User: The target is the CS domain-containing protein from Hymenolepis diminuta.

Target sequence: MITTTTTDGEIVEVTLIITGLFVPPNMFGGSKVKGKFAQSERDDETQFIVAYTHGDSNLVIILTERTLDVECKLKNNSGGGHSRLRFPEPIIPGDARYKIKNDTVKLFLPKVDPSQSWVGALTGRGLEEY

Starting minibinder: NNELNRPVSRFDLQFAVGMGAMEIDDSDLSEANKREARRLLNELARRLERSGRYTKRDLQEMAAAVRAKIAELAAAQQ

In silico complex, binder last:
Amino acid sequence: MITTTTTDGEIVEVTLIITGLFVPPNMFGGSKVKGKFAQSERDDETQFIVAYTHGDSNLVIILTERTLDVECKLKNNSGGGHSRLRFPEPIIPGDARYKIKNDTVKLFLPKVDPSQSWVGALTGRGLEEY
Amino acid sequence: NNELNRPVSRFDLQFAVGMGAMEIDDSDLSEANKREARRLLNELARRLERSGRYTKRDLQEMAAAVRAKIAELAAAQQ
């Protein structure tokens, strides 16, 4: 199960709660993901992809200008899942940043138009699931 | 040996693409050469998706081709 919360701003912060996601303590290792979202040309849209793996934790995050798709596979099914979210206005996936921690992923998504408020669209339910 | 020939999921393809993309990003290639390596990764992934069925071997071969391209481009930068 993946729980999301979203905080509006010029840079939108999306927090994904992924219970059971394991990130080793503050040691640099080969399994930790570092870098930018990679460009893809699937589905007639430019996509940006990050993958994370350590032990039995496997995570994929896919961004477009209007969507966030996350899938996580864990050994014991207790925290993994899939979530597909739609942004009310476009973001800039090439400038997105992320942090991956135990049980949590944070995404920092710059808006195409930072003057656009998402507060009305997020009220009551957060991002639209699709 | 049938394990490498078993079909794998779209998740597995997307995961392999993400791993390749991050390996490119983590390399010491110039930005221009990173774009070239990304073009190869995207083309290989697109070919697999269009085939409609792909195996663990296909994903391993894609990963190997990207690593070989990184090494080729890195050598040319020297």
């Amino acid at each position: 199960m993946i729980t999301t919360t979203t905080t509006d701003g010029e840079i939108v912060e999306v927090t994904l709660i992924i219970t059971g996601l394991f990130v080793p303590p503050n040691m640099f290792g080969g399994s930790k993901v570092k870098g930018k979202f990679a460009q893809s040309e699937r589905d007639d849209e430019t996509q940006f992809i990050v993958a994370y793996t350590h032990g039995d934790s496997n995570l994929v995050i896919i961004l477009t200008e209007r969507t966030l798709d996350v899938e996580c596979k864990l050994k014991n099914n207790s925290g993994g899942g899939h979530s597909r979210l739609r942004f009310p206005e476009p973001i800039i996936p090439g400038d997105a940043r992320y942090k991956i921690k135990n049980d949590t992923v944070k995404l920092f998504l710059p808006k195409v138009d930072p003057s656009q408020s998402w507060v009305g669209a997020l009220t009551g339910r957060g991002l639209e699931e699709y | 040996n049938n394990e490498l020939n078993r079909p794998v999921s779209r998740f597995d393809l997307q995961f392999a693409v993400g791993m390749g993309a991050m390996e490119i990003d983590d390399s010491d290639l110039s930005e221009a050469n990173k774009r070239e390596a990304r073009r190869l990764l995207n083309e290989l992934a697109r070919r697999l998706e269009r085939s409609g069925r792909y195996t663990k071997r296909d994903l391993q071969e894609m990963a190997a081709a990207v690593r070989a391209k990184i090494a080729e481009l890195a050598a040319a930068q020297q």

Advisor: The structures and binding effects here are computed rather than measured, and may be mistaken.

User: What do the binder swaps M22Q and D26E do?

Advisor: This candidate is predicted to bind worse than the start. Binder Met22 rests against target Val33, while Asp26 has no steady contact. The candidate has no reliable pose, so losing a hydrophobic contact is only a possible explanation. The start remains the running best.

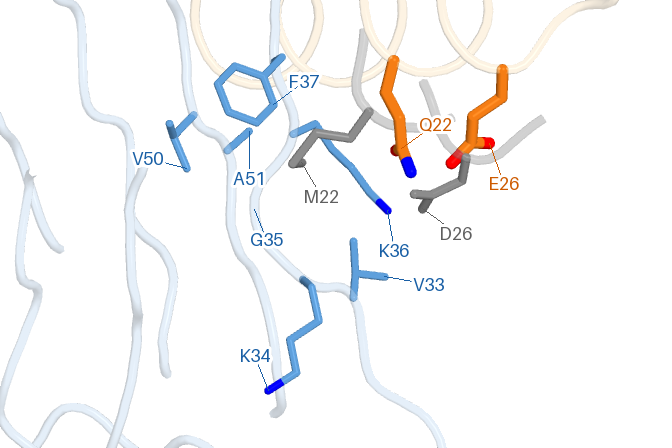
M22Q and D26E near target Val33, Val50 and Ala51, with old side chains gray, new ones orange and target residues blue. Here and below, any dashes link polar atoms that lie close in one sampled model; some don't hold up in repeat predictions, and the text doesn't count them.

User: What about F15Y?

Advisor: It ranks lower and is dropped. Binder Phe15, in the first helix, covers target Ala51, Tyr52, Thr53, Asn58 and Val60. Tyrosine adds only a hydroxyl, yet its placement is uncertain, perhaps because this patch has little room.

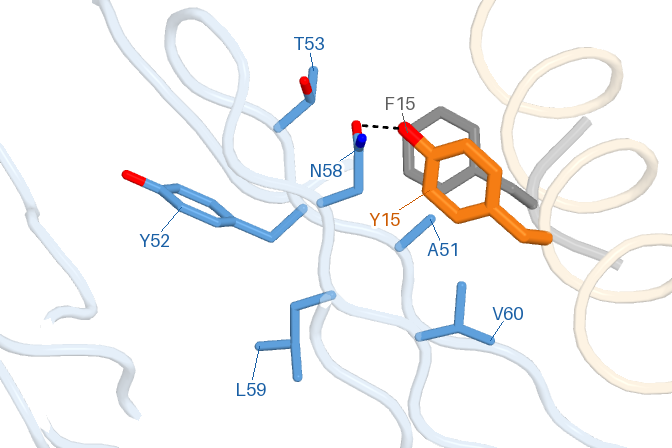
F15Y beside target Ala51, Thr53, Asn58 and Val60.

User: And D12K, G18S, M19K and E49Y together?

Advisor: The set is predicted to bind more weakly and is not kept. It replaces binder Met19, which lies against target Thr53, and Glu49, which forms a salt bridge with target Arg42. The other two positions only graze the target. With no dependable pose, the cause is unclear.

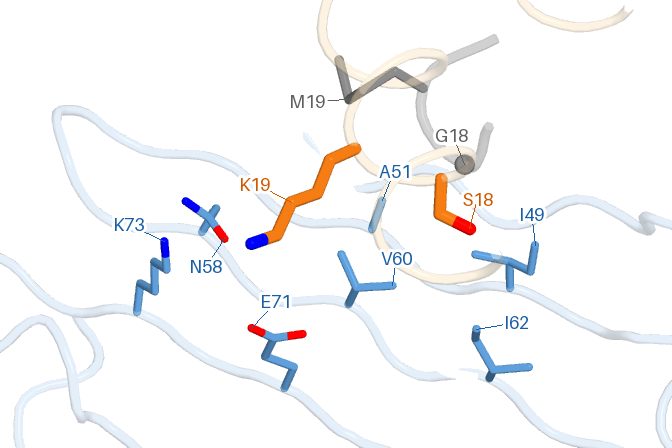
G18S and M19K near target Ile49, Ala51 and Val60.

User: How do S9K, F15W, N42H and R46E fare?

Advisor: They rank lower, so the start stays. Binder Phe15 becomes bulkier, and Asn42, which hydrogen-bonds to the backbone of target Gln39, is replaced. Either might matter, but the candidate cannot be placed with confidence.

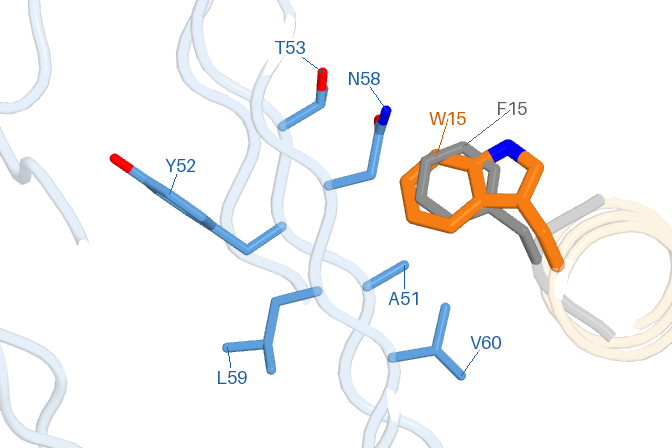
F15W beside target Ala51, Tyr52, Thr53 and Val60.

User: What does A21Q do alone?

Advisor: It is predicted to destabilize the complex and is discarded. Binder Ala21 has no steady target contact and the new pose is uncertain, so contacts do not explain this.

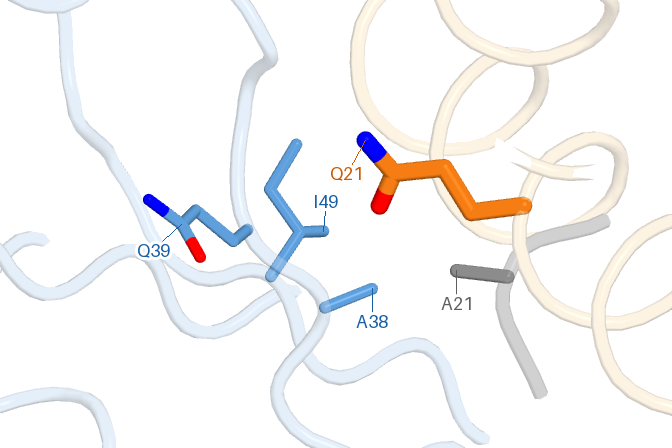
A21Q near target Ala38, Gln39 and Ile49.

User: What happens with R10D and G18W?

Advisor: The pair is predicted to bind worse and is set aside. Binder Arg10 has no lasting contact, while Gly18 skims target Ile49 and Ala51. Tryptophan could crowd that gap, though no trustworthy pose shows it.

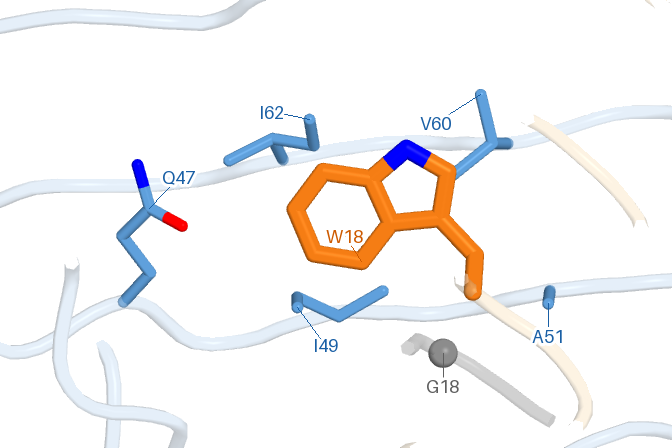
G18W near target Ile49, Ala51, Val60 and Ile62.

User: How about F15L with M22Y?

Advisor: This candidate ranks far higher and becomes the running best. Binder Leu15 keeps the contacts with target Asn58 and Val60, Tyr22 meets target Lys34 instead of Val33, and binder Gln14 now reaches Val60 too. The smaller leucine may let the helix settle against the target's strands, although the two swaps are not separated.

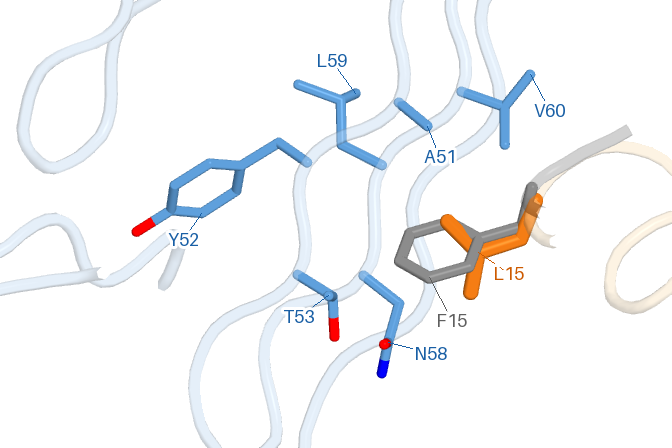
F15L beside target Ala51, Thr53, Asn58 and Val60.

User: From there, what does F11H do?

Advisor: Predicted binding is far weaker, so Phe11 stays. The binder's phenyl ring lies against target Asn58, Val60, Glu71 and Lys73. Histidine still touches them and hydrogen-bonds to Asn58 and Glu71, but binder Gln14 loses Val60. Burying a polar ring probably costs more than those bonds repay.

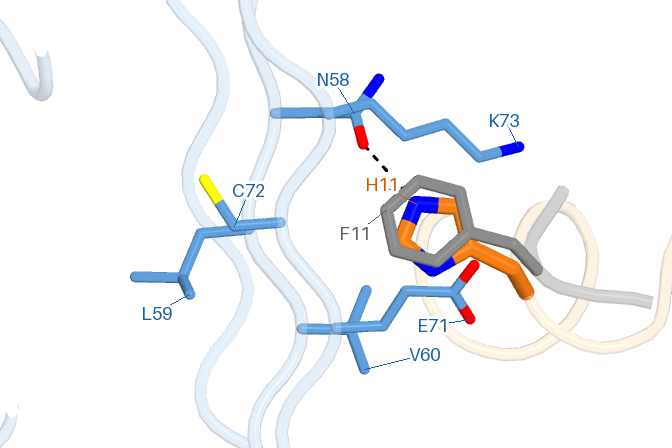
F11H among target Asn58, Val60, Glu71 and Lys73.

User: And L15E, V17Y, R38Y and E49W?

Advisor: They rank far lower and are dropped, with no convincing pose. Of the replaced binder residues, only Leu15 has firm contacts here, with target Asn58 and Val60. A charge against valine is a plausible problem, but the other swaps may contribute.

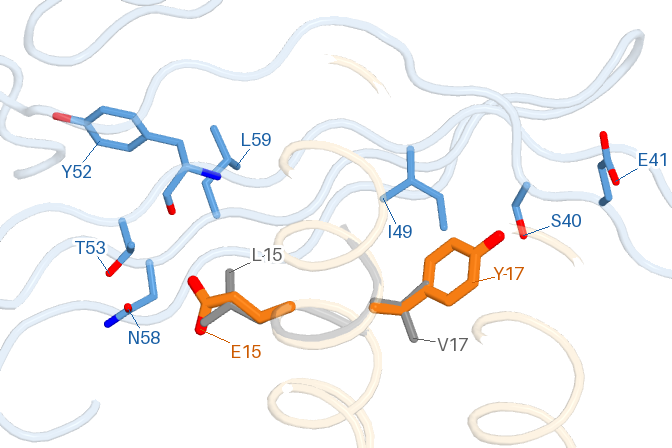
L15E and V17Y laid onto the earlier design's pose, near target Ile49, Thr53 and Asn58.

User: What about L15Y alone?

Advisor: It is predicted to bind far worse, and Leu15 remains. The binder trades leucine's fit against target Asn58 and Val60 for an unresolved pose. Tyrosine has now lost to both phenylalanine and leucine, suggesting that this site prefers a compact, nonpolar side chain.

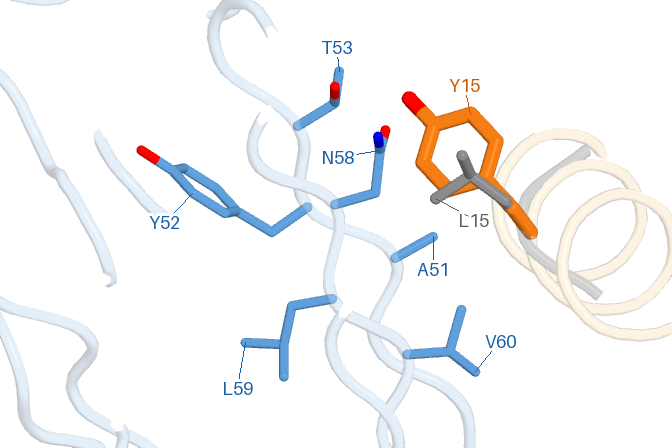
L15Y beside target Ala51, Thr53, Asn58 and Val60.

User: What if L15Y comes with M19F, R35N and R39N?

Advisor: That candidate also ranks far lower and is discarded, again without a reliable pose. Binder Met19 touches target Val33 and Thr53, while neither arginine has a steady contact. L15Y causes a large drop alone, so little can be learned about its companions.

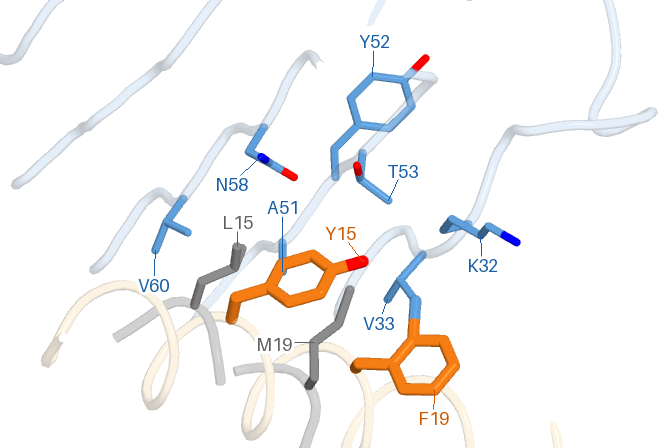
L15Y and M19F near target Val33, Thr53, Asn58 and Val60.

User: How do Q14R, M19Q, E36R and N42G fare?

Advisor: The candidate is predicted to bind far more tightly and becomes the running best. Binder Arg14 keeps target Val60, gives up Ile62 and forms salt bridges with Asp69 and Glu71. Binder Gln19 and Gly42 only brush the target, and Arg36 has no steady contact.

The pose also shifts: binder Asp25 meets target Ala38 and hydrogen-bonds to the Gln39 backbone, while binder Arg38 leans on Gln39. Pairing arginine with an acidic patch is an appealing explanation, but no swap is isolated.

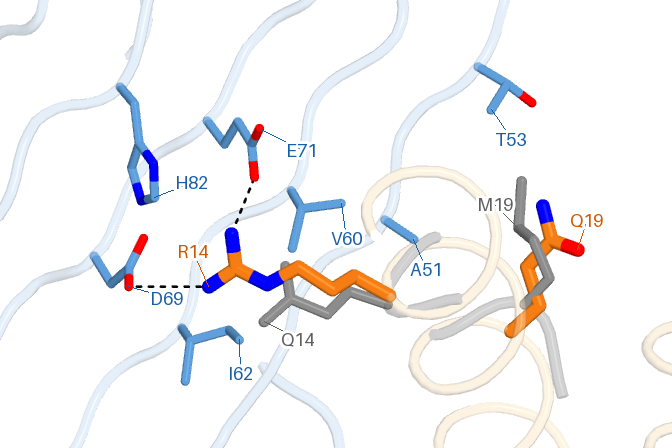
Q14R and M19Q with target Thr53, Val60, Asp69 and Glu71.

User: What does A74L do?

Advisor: It ranks far lower and is not kept. Neither residue at this position in the binder's third helix has a steady target contact. Yet binder Leu15 loses target Ala51 and Asp25 loses Ala38 and Gln39, although Arg14 gains Ile62. The larger side chain may disturb the binder's own packing.

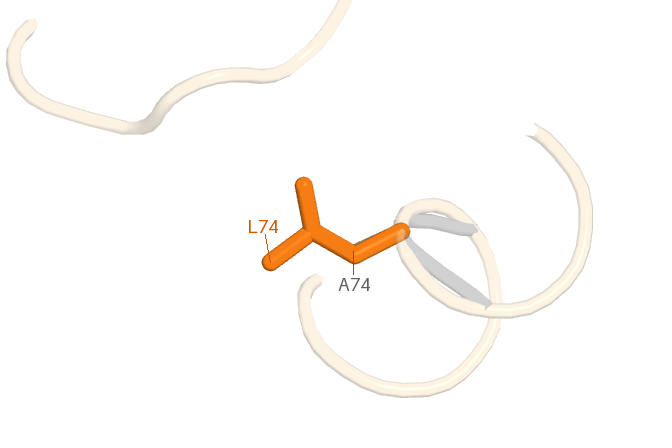
A74L with the old binder laid onto the new pose and no target residue close enough to draw.

User: And F11T with R14F?

Advisor: The pair is predicted to destabilize the complex greatly and is dropped. It removes both the binder's ring beside target Val60 and the charge that pairs with Asp69 and Glu71. The pose is uncertain, and either loss could be responsible.

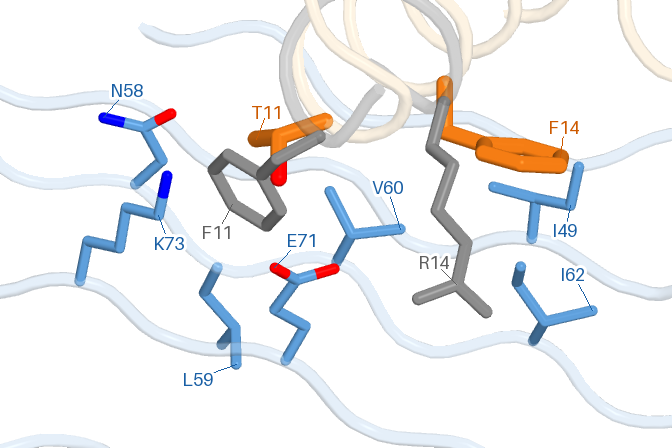
F11T and R14F near target Asn58, Val60, Glu71 and Lys73.

User: What about E49L?

Advisor: It is predicted to bind far more weakly, so Glu49 stays. In the running best, this glutamate on the binder's second helix forms a salt bridge with target Arg42. Leucine makes no steady contact, and binder Asp25 also loses its hydrogen bond to target Gln39. The charge pair probably helps anchor the binder.

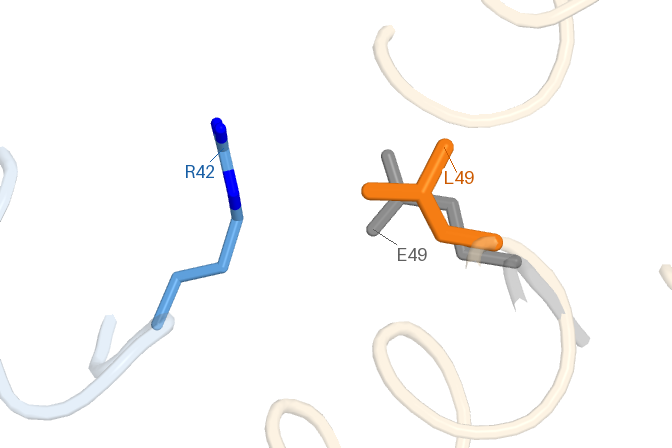
E49L beside target Arg42.

User: What happens with Y22M?

Advisor: It ranks higher and becomes the running best. In the shifted pose, binder Tyr22 only grazes target Ala38, whereas methionine nestles against Ala38, Val50 and Ala51. A flexible, nonpolar chain seems to suit these small hydrophobic residues. This restores the starting residue, hinting that Leu15 drove the earlier paired gain, though the surroundings have since changed.

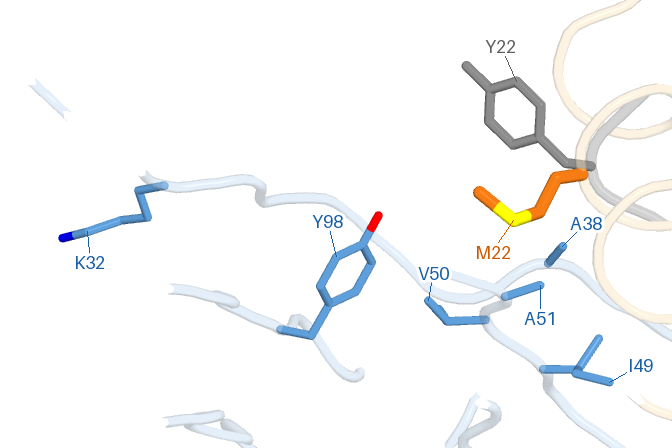
Y22M near target Ala38, Val50 and Ala51.

User: How about S9L, D25E, R38K and A45T?

Advisor: This set is predicted to bind worse and is set aside. Binder Glu25 touches target Ala38 less than aspartate does, and Lys38 keeps target Gln39 but loses Glu41. Binder Leu9 just brushes target Lys73, and Thr45 adds no steady contact. The thinner packing may explain the drop.

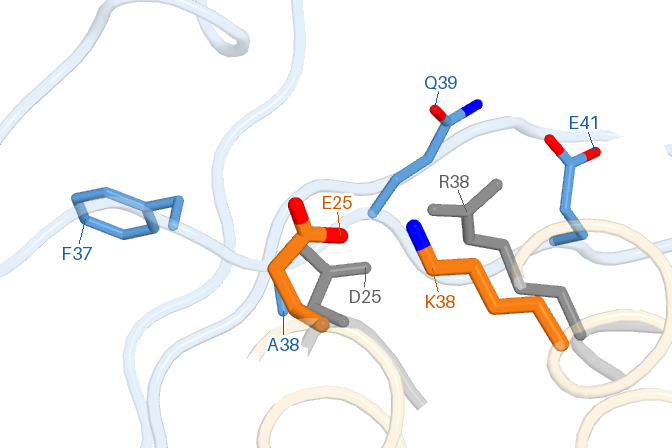
R38K and D25E near target Ala38, Gln39 and Glu41.

User: And D25Q alone?

Advisor: It ranks about the same, and the running best keeps Asp25. Both binder side chains rest against target Ala38, so a negative charge appears unnecessary here.

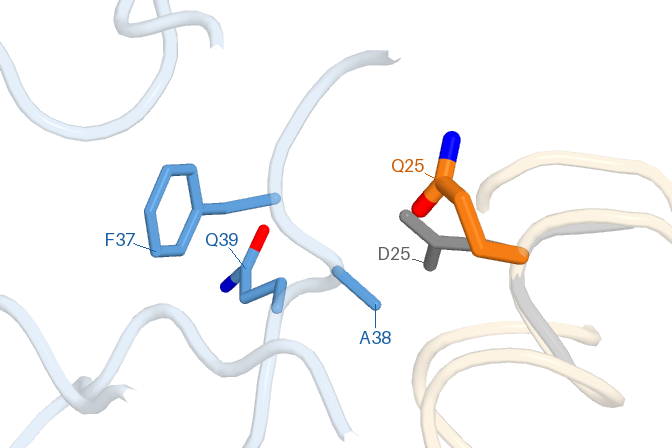
D25Q beside target Phe37, Ala38 and Gln39.

User: What do R14Q and R38K do?

Advisor: They are predicted to bind far worse and are not kept. Binder Gln14 still touches target Val60 but cannot form the salt bridges with Asp69 and Glu71. Binder Lys38 loses target Glu41, and binder Arg46 loses its salt bridge with target Asp43. R38K also appears in a set with a smaller drop, which points toward Arg14 mattering without isolating it.

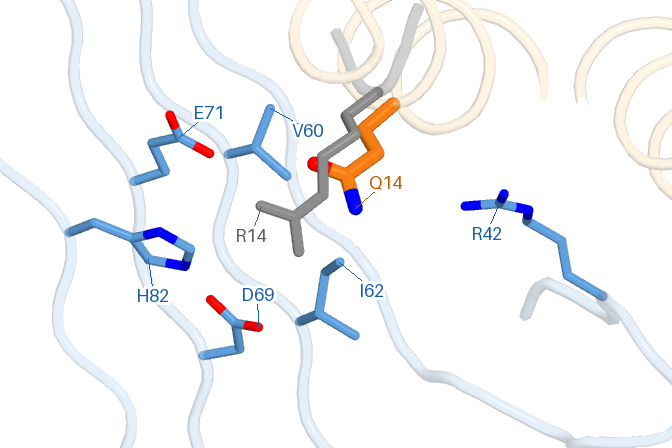
R14Q near target Val60, Asp69 and Glu71.

User: Which design comes out best overall?

Advisor: The Y22M candidate, which ranks far above the start and has a confidently predicted interface. Its net swaps are Q14R, F15L, M19Q, E36R and N42G.

Final sequence: NNELNRPVSRFDLRLAVGQGAMEIDDSDLSEANKRRARRLLGELARRLERSGRYTKRDLQEMAAAVRAKIAELAAAQQ

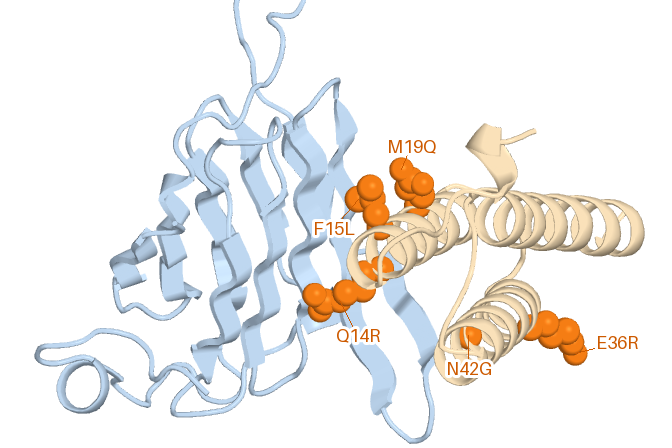
The whole final complex, with the target pale blue, the binder pale orange and side chains that differ from the start as orange spheres.

User: What does this target want from a binder?

Advisor: The predictions favor nonpolar side chains from the binder's first helix against the target's strands: Phe11 over Val60 and its neighbors, a compact Leu15 against Ala51, Asn58 and Val60, and a flexible Met22 against Ala38, Val50 and Ala51.

Around these, they favor complementary charges: binder Arg14 with target Asp69 and Glu71, binder Glu49 with target Arg42, and, less directly tested, binder Arg46 with target Asp43. Binder Arg38 adds packing against target Gln39 and Glu41, while binder position 25 accepts aspartate or glutamine.

In the binder, they disfavor histidine at 11, tyrosine at 15 and removing the charge at 49, and probably at 14. They also disfavor glutamine at 21 and leucine at 74, so even an alanine with no steady target contact may be costly to enlarge.